# Design review: a minibinder against an RpiB/LacA/LacB sugar-phosphate isomerase

The target was a sugar-phosphate isomerase of the RpiB/LacA/LacB family.

Target sequence: MKIAVGSDHAGFTFKKTVTDWLERHDYEFDDMGPYNEESVDYPDYARKVAEAVAAQQCDSGILLCGTGIGVSISANKIKGIRAALACNPEFATLARQHNNANIICFSARFTDKATIEQSLHNWFTTDFEGGRHQRRVNKIEPCC

Starting binder sequence: GELDGLSGEERARELRKQELRRQYPLIQQRLNALRRQRAEFRRQRPAGAPPTPEETAFEAASAELKAFQDAVFEAYQAVKQQ

Modelled complex:
């Protein structure tokens, strides 16, 4: 399993909390940037992560910005992406379990370290249930 | 440039801050490369086999680079808050 990680400048510091957690738990990941706090445009980094997941170069994605909202909106524009903004660990569980989300987004401004770390644990240890949830997920991107 | 008009102490602080900002991306690029190499070691190792001496030396070097990343990050956060 390989994870793509990105943020904007507002998420830069908390991105290190995420990558430190991934390192401690022996996950393979790429930190796709940014690598300092200079102002950047969040859609650029959300797209990098979302495209890597959509192309199956990475199996999962993690995005941070100030509220998490902008990176979630941007990532969801990429076909095949189901980005979920997780305000708490229960959202991380349900996003996997019911929504088959493949990118999790966090607010760097409104989420503390303990909440992010518990959410990451839940995200990586929860399987998609399938069944009726698969039927509903299939309607997110209807085919012809 | 951006150092003009700064006192000796302010100038030294700004130079240190700029150097730390320059170093951190280079460390991140190296860590990303090391993570890819670690994955390659694991793909090549037979199931249940212990790490080779080469893999063990690699992990020691990786841990040193990670510790350096942590130190640069903390130094930058400290300088930024002054």
């Amino acid at each position: 399993m390989k994870i793509a990680v990105g943020s904007d400048h507002a998420g830069f510091t908390f991105k290190k909390t995420v990558t430190d957690w991934l390192e401690r738990h022996d996950y393979e990941f790429d930190d796709m940037g940014p690598y300092n706090e200079e102002s950047v445009d969040y859609p650029d980094y959300a797209r990098k992560v979302a495209e890597a997941v959509a192309a199956q170069q990475c199996d999962s994605g993690i995005l941070l910005c100030g509220t998490g909202i902008g990176v979630s909106i941007s990532a969801n524009k990429i076909k095949g992406i189901r980005a979920a903004l997780a305000c708490n660990p229960e959202f991380a569980t349900l996003a996997r379990q019911h929504n088959n989300a493949n990118i999790i987004c966090f607010s760097a401004r409104f989420t503390d370290k303990a909440t992010i770390e518990q959410s990451l644990h839940n995200w990586f240890t929860t399987d998609f249930e399938g069944g009726r949830h698969q039927r509903r997920v299939n309607k997110i991107e209807p085919c012809c | 440039g951006e150092l003009d008009g700064l006192s000796g102490e302010e100038r030294a602080r700004e130079l240190r801050k700029q150097e730390l900002r320059r170093q951190y991306p280079l460390i991140q690029q190296r860590l990303n490369a090391l993570r890819r190499q670690r994955a390659e070691f694991r793909r090549q190792r037979p199931a249940g086999a212990p790490p080779t001496p080469e893999e063990t030396a690699f992990e020691a070097a990786s841990a040193e680079l990670k510790a350096f990343q942590d130190a640069v990050f903390e130094a930058y956060q400290a300088v930024k808050q002054q």

Every structure and binding effect described here was predicted by computation rather than measured.

## Round 1: F73Q

The binder's F73, on helix 2, lay against the target's F12, T13 and K16. Changing it to glutamine put the design far behind the starting sequence in the prediction. The variant could not be placed on the target with confidence, probably because a flexible, polar amide was a poor substitute for a broad, nonpolar ring. The starting design remained the template for the next mutation.

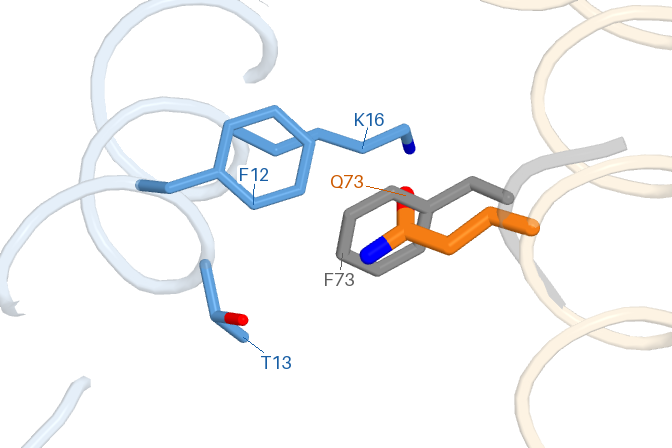
F73Q laid onto the earlier pose near target F12, T13 and K16, with the old side chain gray, the new one orange and target residues blue. Here and below, any dashes link polar atoms that lie close in one sampled model; a bond that most other predictions lack is treated as absent in the text.

## Round 2: Q18R and Q77M

Two binder glutamines changed together: Q18 on helix 1, which had no consistent contact with the target, and Q77 on helix 2, which only grazed target F12, T13 and E37. The pair came out ahead in the prediction and became the template.

R18 likewise found no lasting partner, whereas M77 settled against target T13. Methionine may have suited the threonine's methyl group better than an amide did, although neither mutation was tested alone.

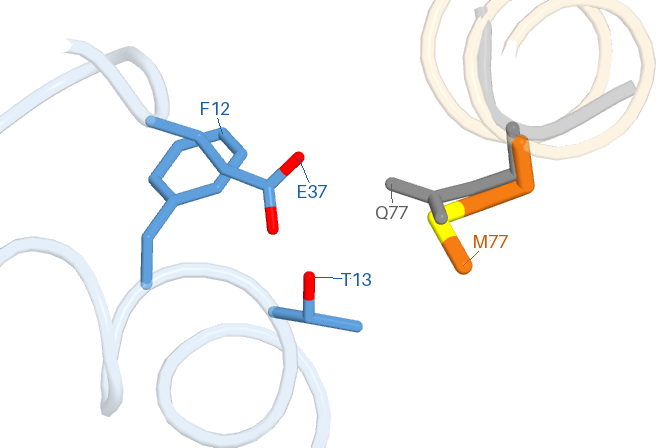
Q77M beside target F12, T13 and E37.

## Round 3: R35F

On binder helix 1, R35 formed a salt bridge with target E23 and rested on target F29. With phenylalanine there, the design was less likely to bind, by the model, and the template kept R35. The ring touched both target residues but could not pair with the charge of E23, which suggested that packing alone did not replace the salt bridge.

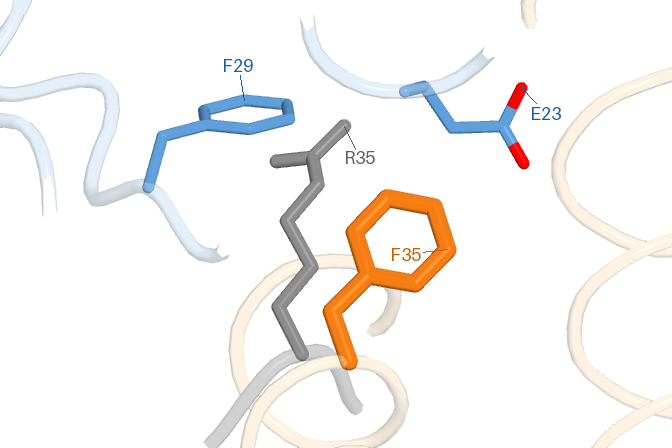
R35F with target E23 and F29.

## Round 4: Q28A

The binder's Q28, on helix 1, hydrogen-bonded to target D31 and leaned on target Y35. Trimming it to alanine moved the design ahead in the prediction, and the mutation was carried forward.

A28 gave up the hydrogen bond but still met Y35, and binder N32 gained packing against target D30. The smaller side chain may have let the helix sit more snugly, and alanine's preference for helices could also have helped.

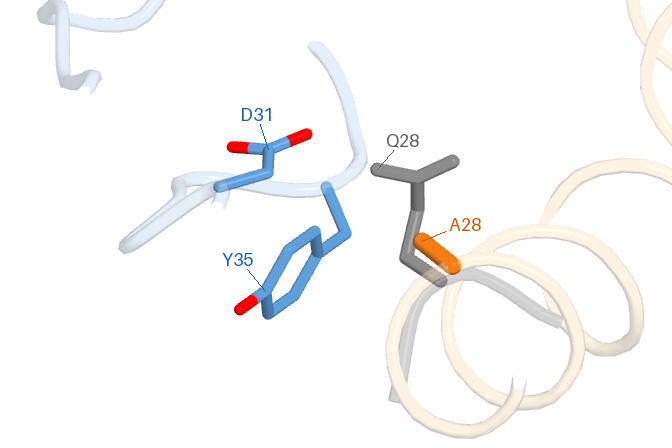
Q28A near target D31 and Y35.

## Round 5: N32Q

N32, on binder helix 1, sat against target D30 and D31 and hydrogen-bonded to the D31 backbone. Glutamine offered the same amide on a side chain one carbon longer. This variant fell behind the template in the prediction and was dropped.

Q32 kept the backbone bond and the D30 contact but no longer packed against D31, while binder F73 lost touch with target F12. The extra length may have disturbed the seating of both helices.

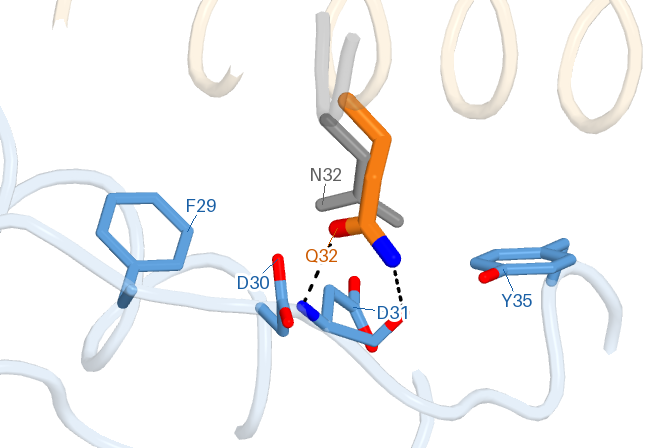
N32Q among target F29, D30, D31 and Y35.

## Round 6: P25Y and F73T

Tyrosine replaced binder P25, which touched target Y35 from helix 1, and threonine replaced binder F73 over target F12, T13 and K16. By the model, the result was far less likely to bind, so neither mutation was kept. No reliable arrangement of the complex emerged. Losing the phenylalanine was a plausible cause, given round 1, but the added bulk at position 25 could also have contributed.

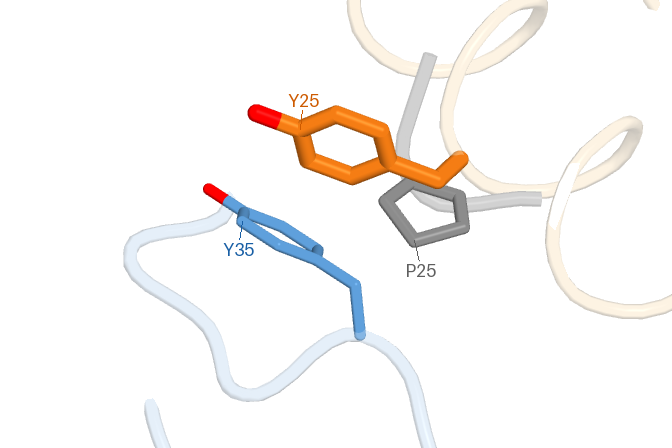
P25Y laid onto the earlier pose beside target Y35.

## Round 7: R43K

The binder's R43, on helix 1, had no stable partner on the target. Exchanging it for lysine left the design about level with the template in the prediction, and the arginine stayed. K43 did not engage the target either, as seemed reasonable for a swap that preserved the charge outside the contact surface.

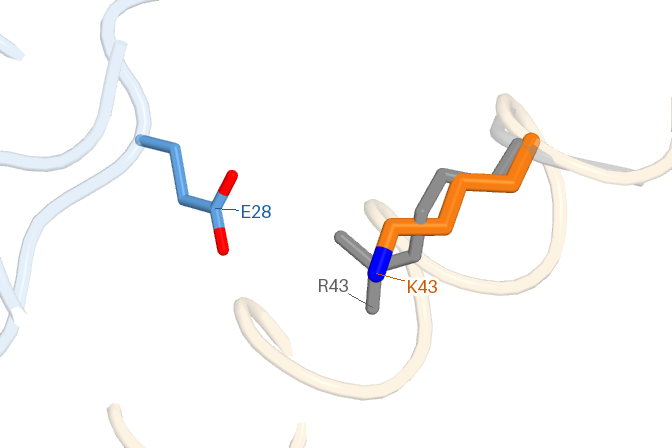
R43K shown with target E28.

## Round 8: K66E and D70S

Both mutations lay on binder helix 2. K66 formed a salt bridge with target D20 and touched target E23, but sat near the like charge of target K16. Binder D70 paired with that K16 while lying close to the acidic D20. The double mutant came out behind in the prediction and was set aside.

E66 had no bridge to D20 and placed a negative charge against E23, while S70 held K16 through a hydrogen bond. Losing two salt bridges probably outweighed relief from the original repulsions, though each mutation's share was unclear.

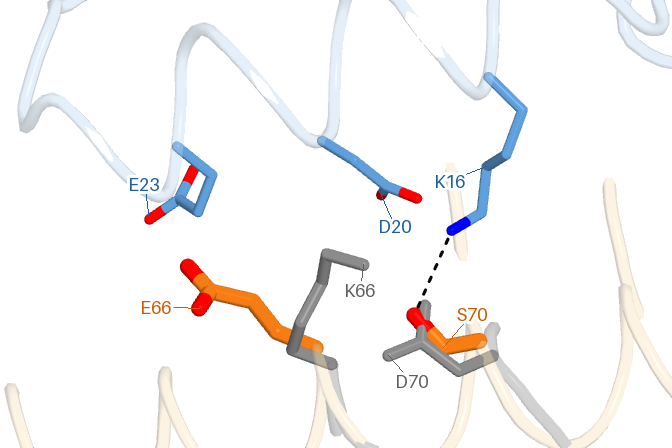
K66E and D70S facing target K16, D20 and E23.

## Round 9: F73D

Aspartate took the place of binder F73, the helix 2 ring covering target F12, T13 and K16. The model made this design far less likely to bind, and the template stood. It gave no trustworthy placement on the target. Although an acid could in principle pair with K16, a short, charged side chain presumably could not cover the nonpolar surface around F12.

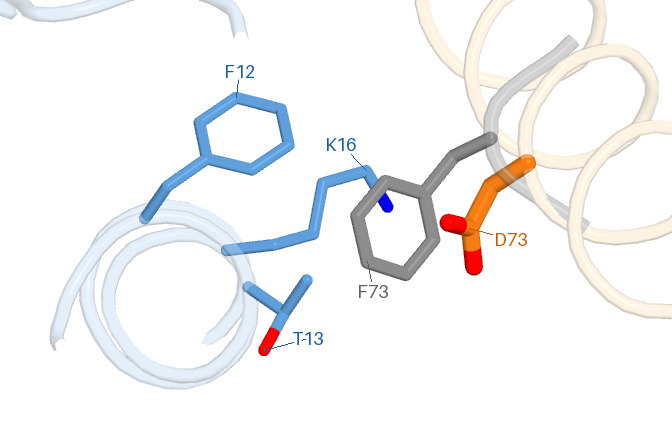
F73D laid onto the earlier pose with target F12, T13 and K16.

## Round 10: R43Y and Y76N

This round altered binder R43 on helix 1, which made no regular target contact, and binder Y76 on helix 2, which just brushed target E37. Together the mutations landed far behind in the prediction and were discarded. Neither new residue held a steady contact, so the contacts did little to explain so large a drop.

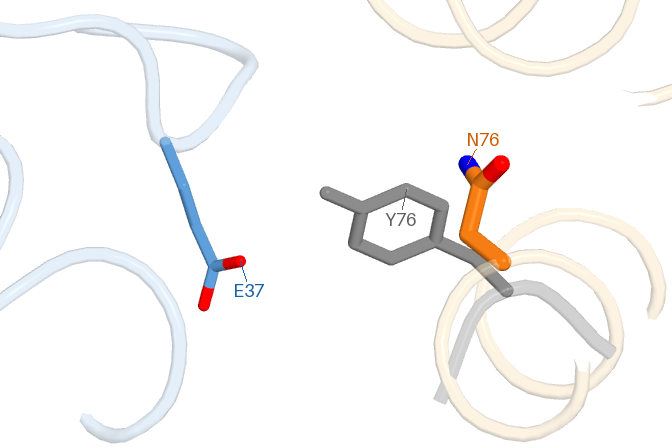
Y76N near target E37.

## Round 11: N32D and R42K

On binder helix 1, N32 fitted against target D30 and D31 and bonded to the latter's backbone, while R42 made a salt bridge with target D26. Substituting aspartate and lysine left the design far less likely to bind, by the model, and the template was unchanged.

D32 lost the backbone bond and brought a negative charge close to D30. K42 scarcely reached D26, and binder Q69 came away from target K16. Both repulsion and the lost salt bridge could have mattered on this acidic stretch of the target.

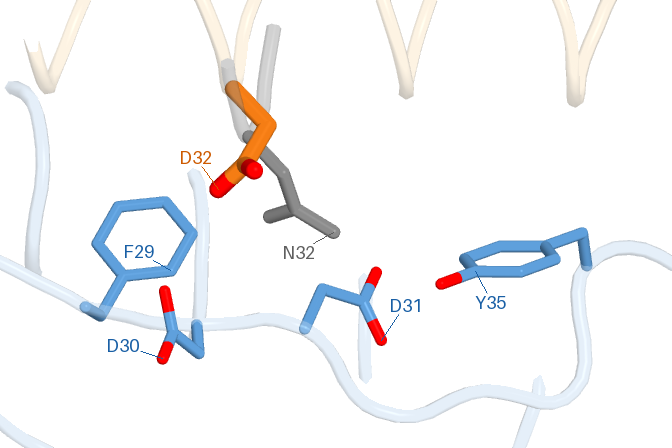
N32D alongside target F29, D30, D31 and Y35.

## Round 12: Y76K

Binder Y76, in only glancing contact with target E37 from helix 2, was changed to lysine. In the prediction the variant trailed the template by a wide margin, and it was not retained.

K76 packed against target F12 and formed a salt bridge with E37, but binder K80 lost both its bridge and its packing with that glutamate. The new pair thus seemed merely to displace an existing one. Together with round 10, this hinted that the tyrosine had a role beyond its sparse contacts.

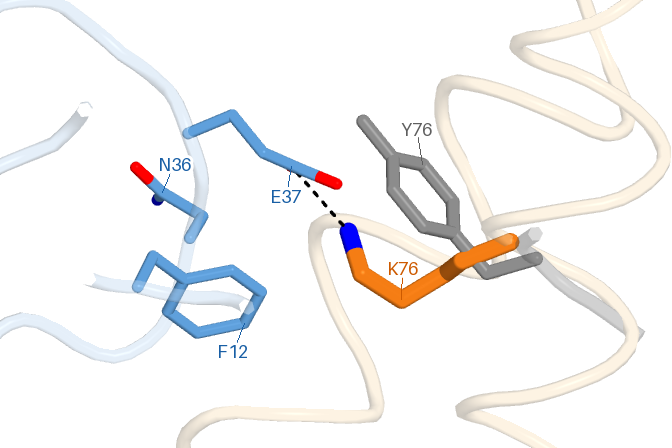
Y76K with target F12, N36 and E37.

## Round 13: F73P

Proline was introduced at binder F73, where the ring had rested on target F12, T13 and K16. The design finished far behind in the prediction, leaving the template as it was. Its position on the target was too uncertain to read contacts from. Besides removing the broad packing surface, proline probably distorted helix 2, since it lacks the backbone NH needed for a helical hydrogen bond.

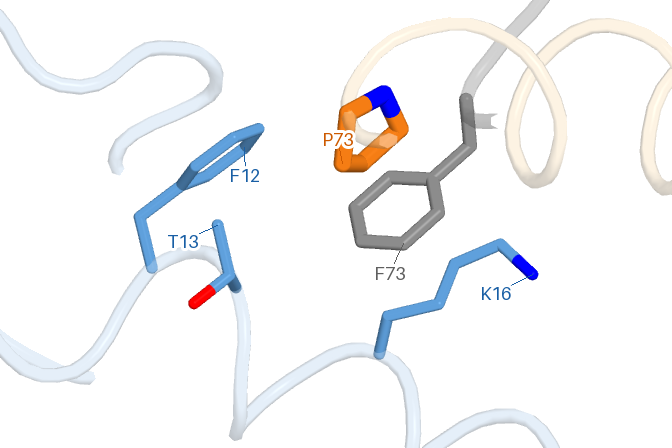
F73P laid onto the earlier pose by target F12, T13 and K16.

## Round 14: R21L

The binder's R21, on helix 1, lay along target E38 and formed a salt bridge with it. Leucine at this position made the design more likely to bind, by the model, and entered the template.

L21 left E38 and nestled against target F12 and N36, while binder Y76 gained packing with target E37. Nonpolar contact with F12 was probably worth more than a salt bridge to a loop, where water can compete for both charges.

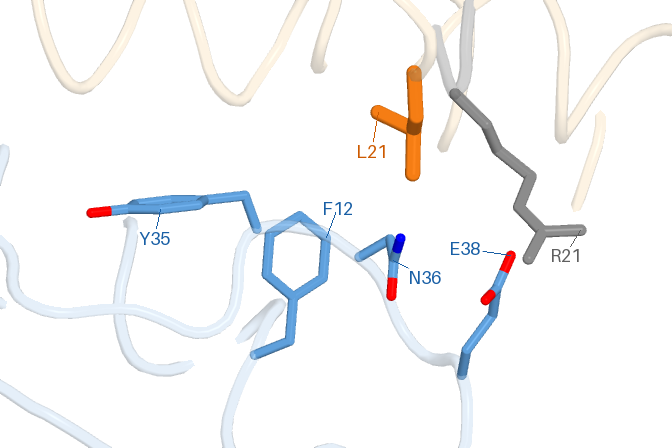
R21L among target F12, Y35, N36 and E38.

## Round 15: R36K and D70W

Each of these binder residues had a salt bridge beside a like charge: R36 on helix 1 paired with target D30 near target K2, and D70 on helix 2 paired with target K16 near target D20. With lysine and tryptophan in their places, the design dropped far behind in the prediction and was abandoned.

K36 hardly met K2 or D30, and W70 lay on K16 and D20, so both bridges were gone. Binder K66 moved away from K16 and switched its bridge from D20 to target E23, and binder L21 lost target F12. The broken charge pairs and the tryptophan's bulk were both plausible causes.

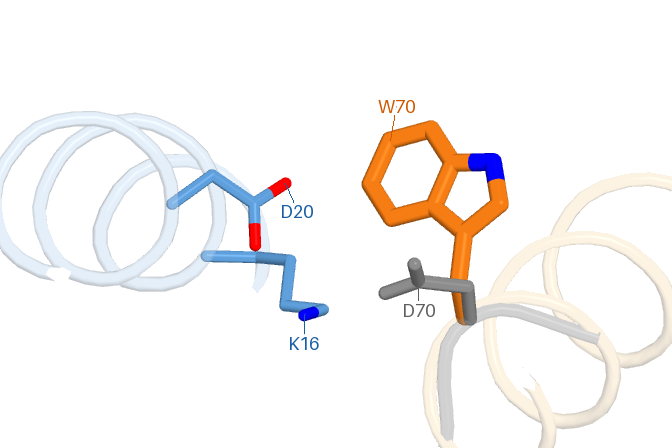
D70W beside target K16 and D20.

## Round 16: N32V and R35Q

Both binder residues reached the target backbone from helix 1. N32 hydrogen-bonded to target D31 and packed against it and D30, while R35 bonded to and rested on target F29 and paired with target E23. By the model, the valine and glutamine variant was much less likely to bind, and it was not adopted.

V32 touched target D31 and Y35, and Q35 still met F29, but both backbone bonds and the salt bridge disappeared. The binder also seemed to shift: its L21 lost target F12 and N36 and its Y24 lost target Y35, while its P25 and Y76 picked up target N36 and T13, respectively. The lost polar links may have held helix 1 in register.

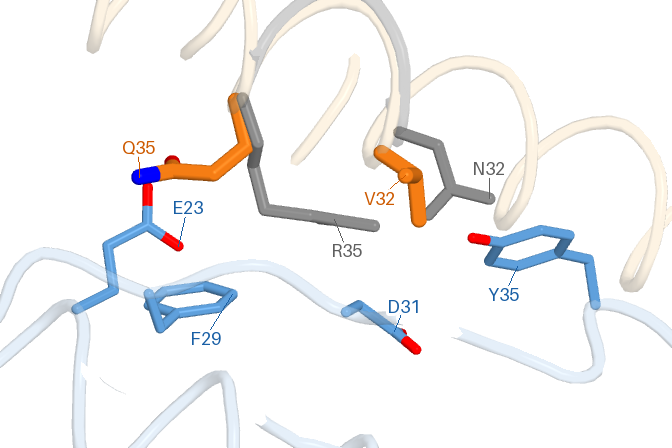
N32V and R35Q, with the old binder laid onto the new pose, near target E23, F29, D31 and Y35.

## Round 17: K66E

Binder K66, which bridged from helix 2 to target D20 and touched target E23 near target K16, became glutamate, this time with binder D70 intact. The prediction placed the design far behind the template, which kept its lysine.

E66 lost the bridge and pressed its charge against E23, suggesting that the two target acids mattered more here than K16. The drop was milder in round 8, perhaps because D70S removed a neighbouring acid, although the templates also differed.

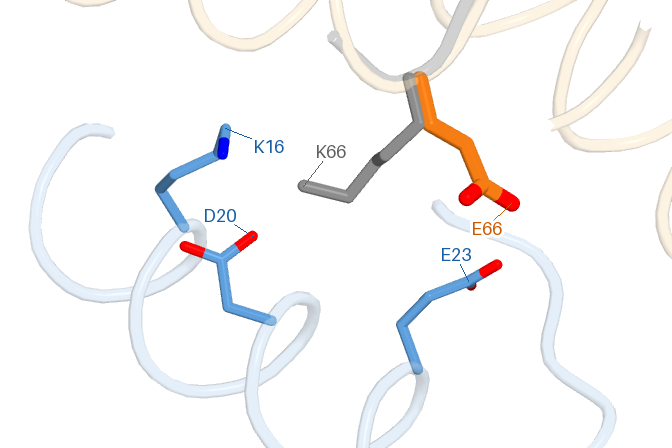
K66E opposite target K16, D20 and E23.

## Round 18: F73Y

Tyrosine added a single hydroxyl to binder F73, the helix 2 residue seated on target F12, T13 and K16. The variant was far less likely to bind, by the model, and was rejected.

Y73 retained F12 and K16 but lost T13. Binder L21 also parted from F12, and binder Y76 no longer packed against target E37. The site apparently had little room for a polar tip on the ring, so being aromatic was not enough.

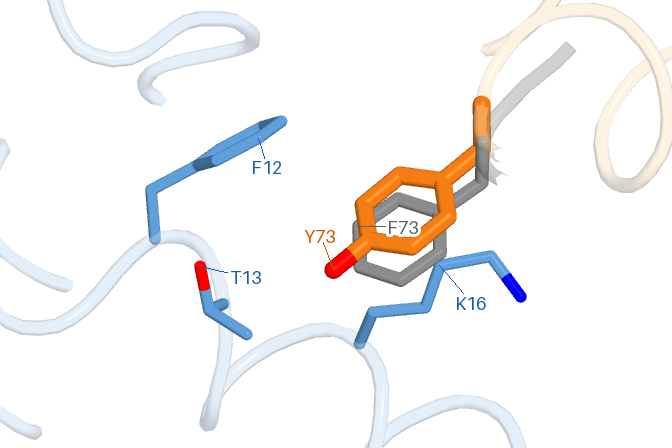
F73Y against target F12, T13 and K16.

## The final design: Q18R, R21L, Q28A and Q77M

The best design was the template established in round 14. It came out far ahead of the start in the prediction, with a confidently modelled interface.

Final binder sequence: GELDGLSGEERARELRKRELLRQYPLIAQRLNALRRQRAEFRRQRPAGAPPTPEETAFEAASAELKAFQDAVFEAYMAVKQQ

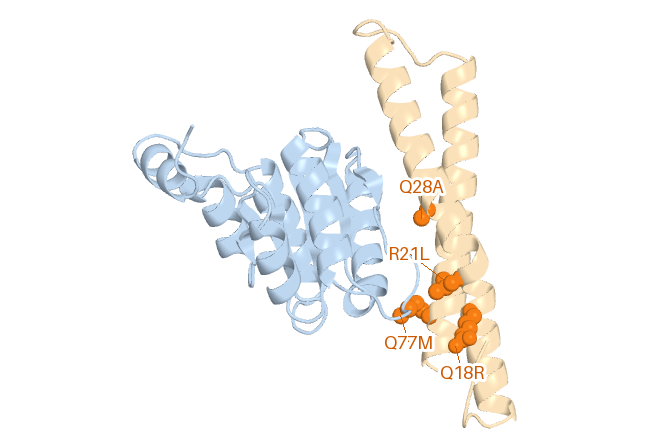
The whole final complex, with the target pale blue, the binder pale orange and the side chains that differ from the start as orange spheres.

## What the predictions favored

Around target F12 and T13, the predictions favored closely fitted nonpolar side chains. Binder F73 was the clearest requirement, since every replacement, even tyrosine, fell far behind. Leucine at binder position 21 extended this packing, and M77 added to it, though its benefit was never separated from Q18R. Binder Y76 was worth keeping despite its initially light contact.

Along the target's acidic stretch from E23 to D31, the model preferred a small alanine at binder position 28, a short, neutral asparagine at 32 and arginine at 35, the last two bonding to the target backbone. Binder R36 and R42 supplied further salt bridges that lysine did not reproduce, although both were changed only in pairs. On helix 2, the favored arrangement set binder K66 opposite target D20 and binder D70 opposite target K16, with firmer evidence for K66.

The changes to avoid, by these predictions, were polar groups or proline at binder position 73, extra length at 32, acids facing the target's acids, and a new salt bridge that took its partner from an existing one.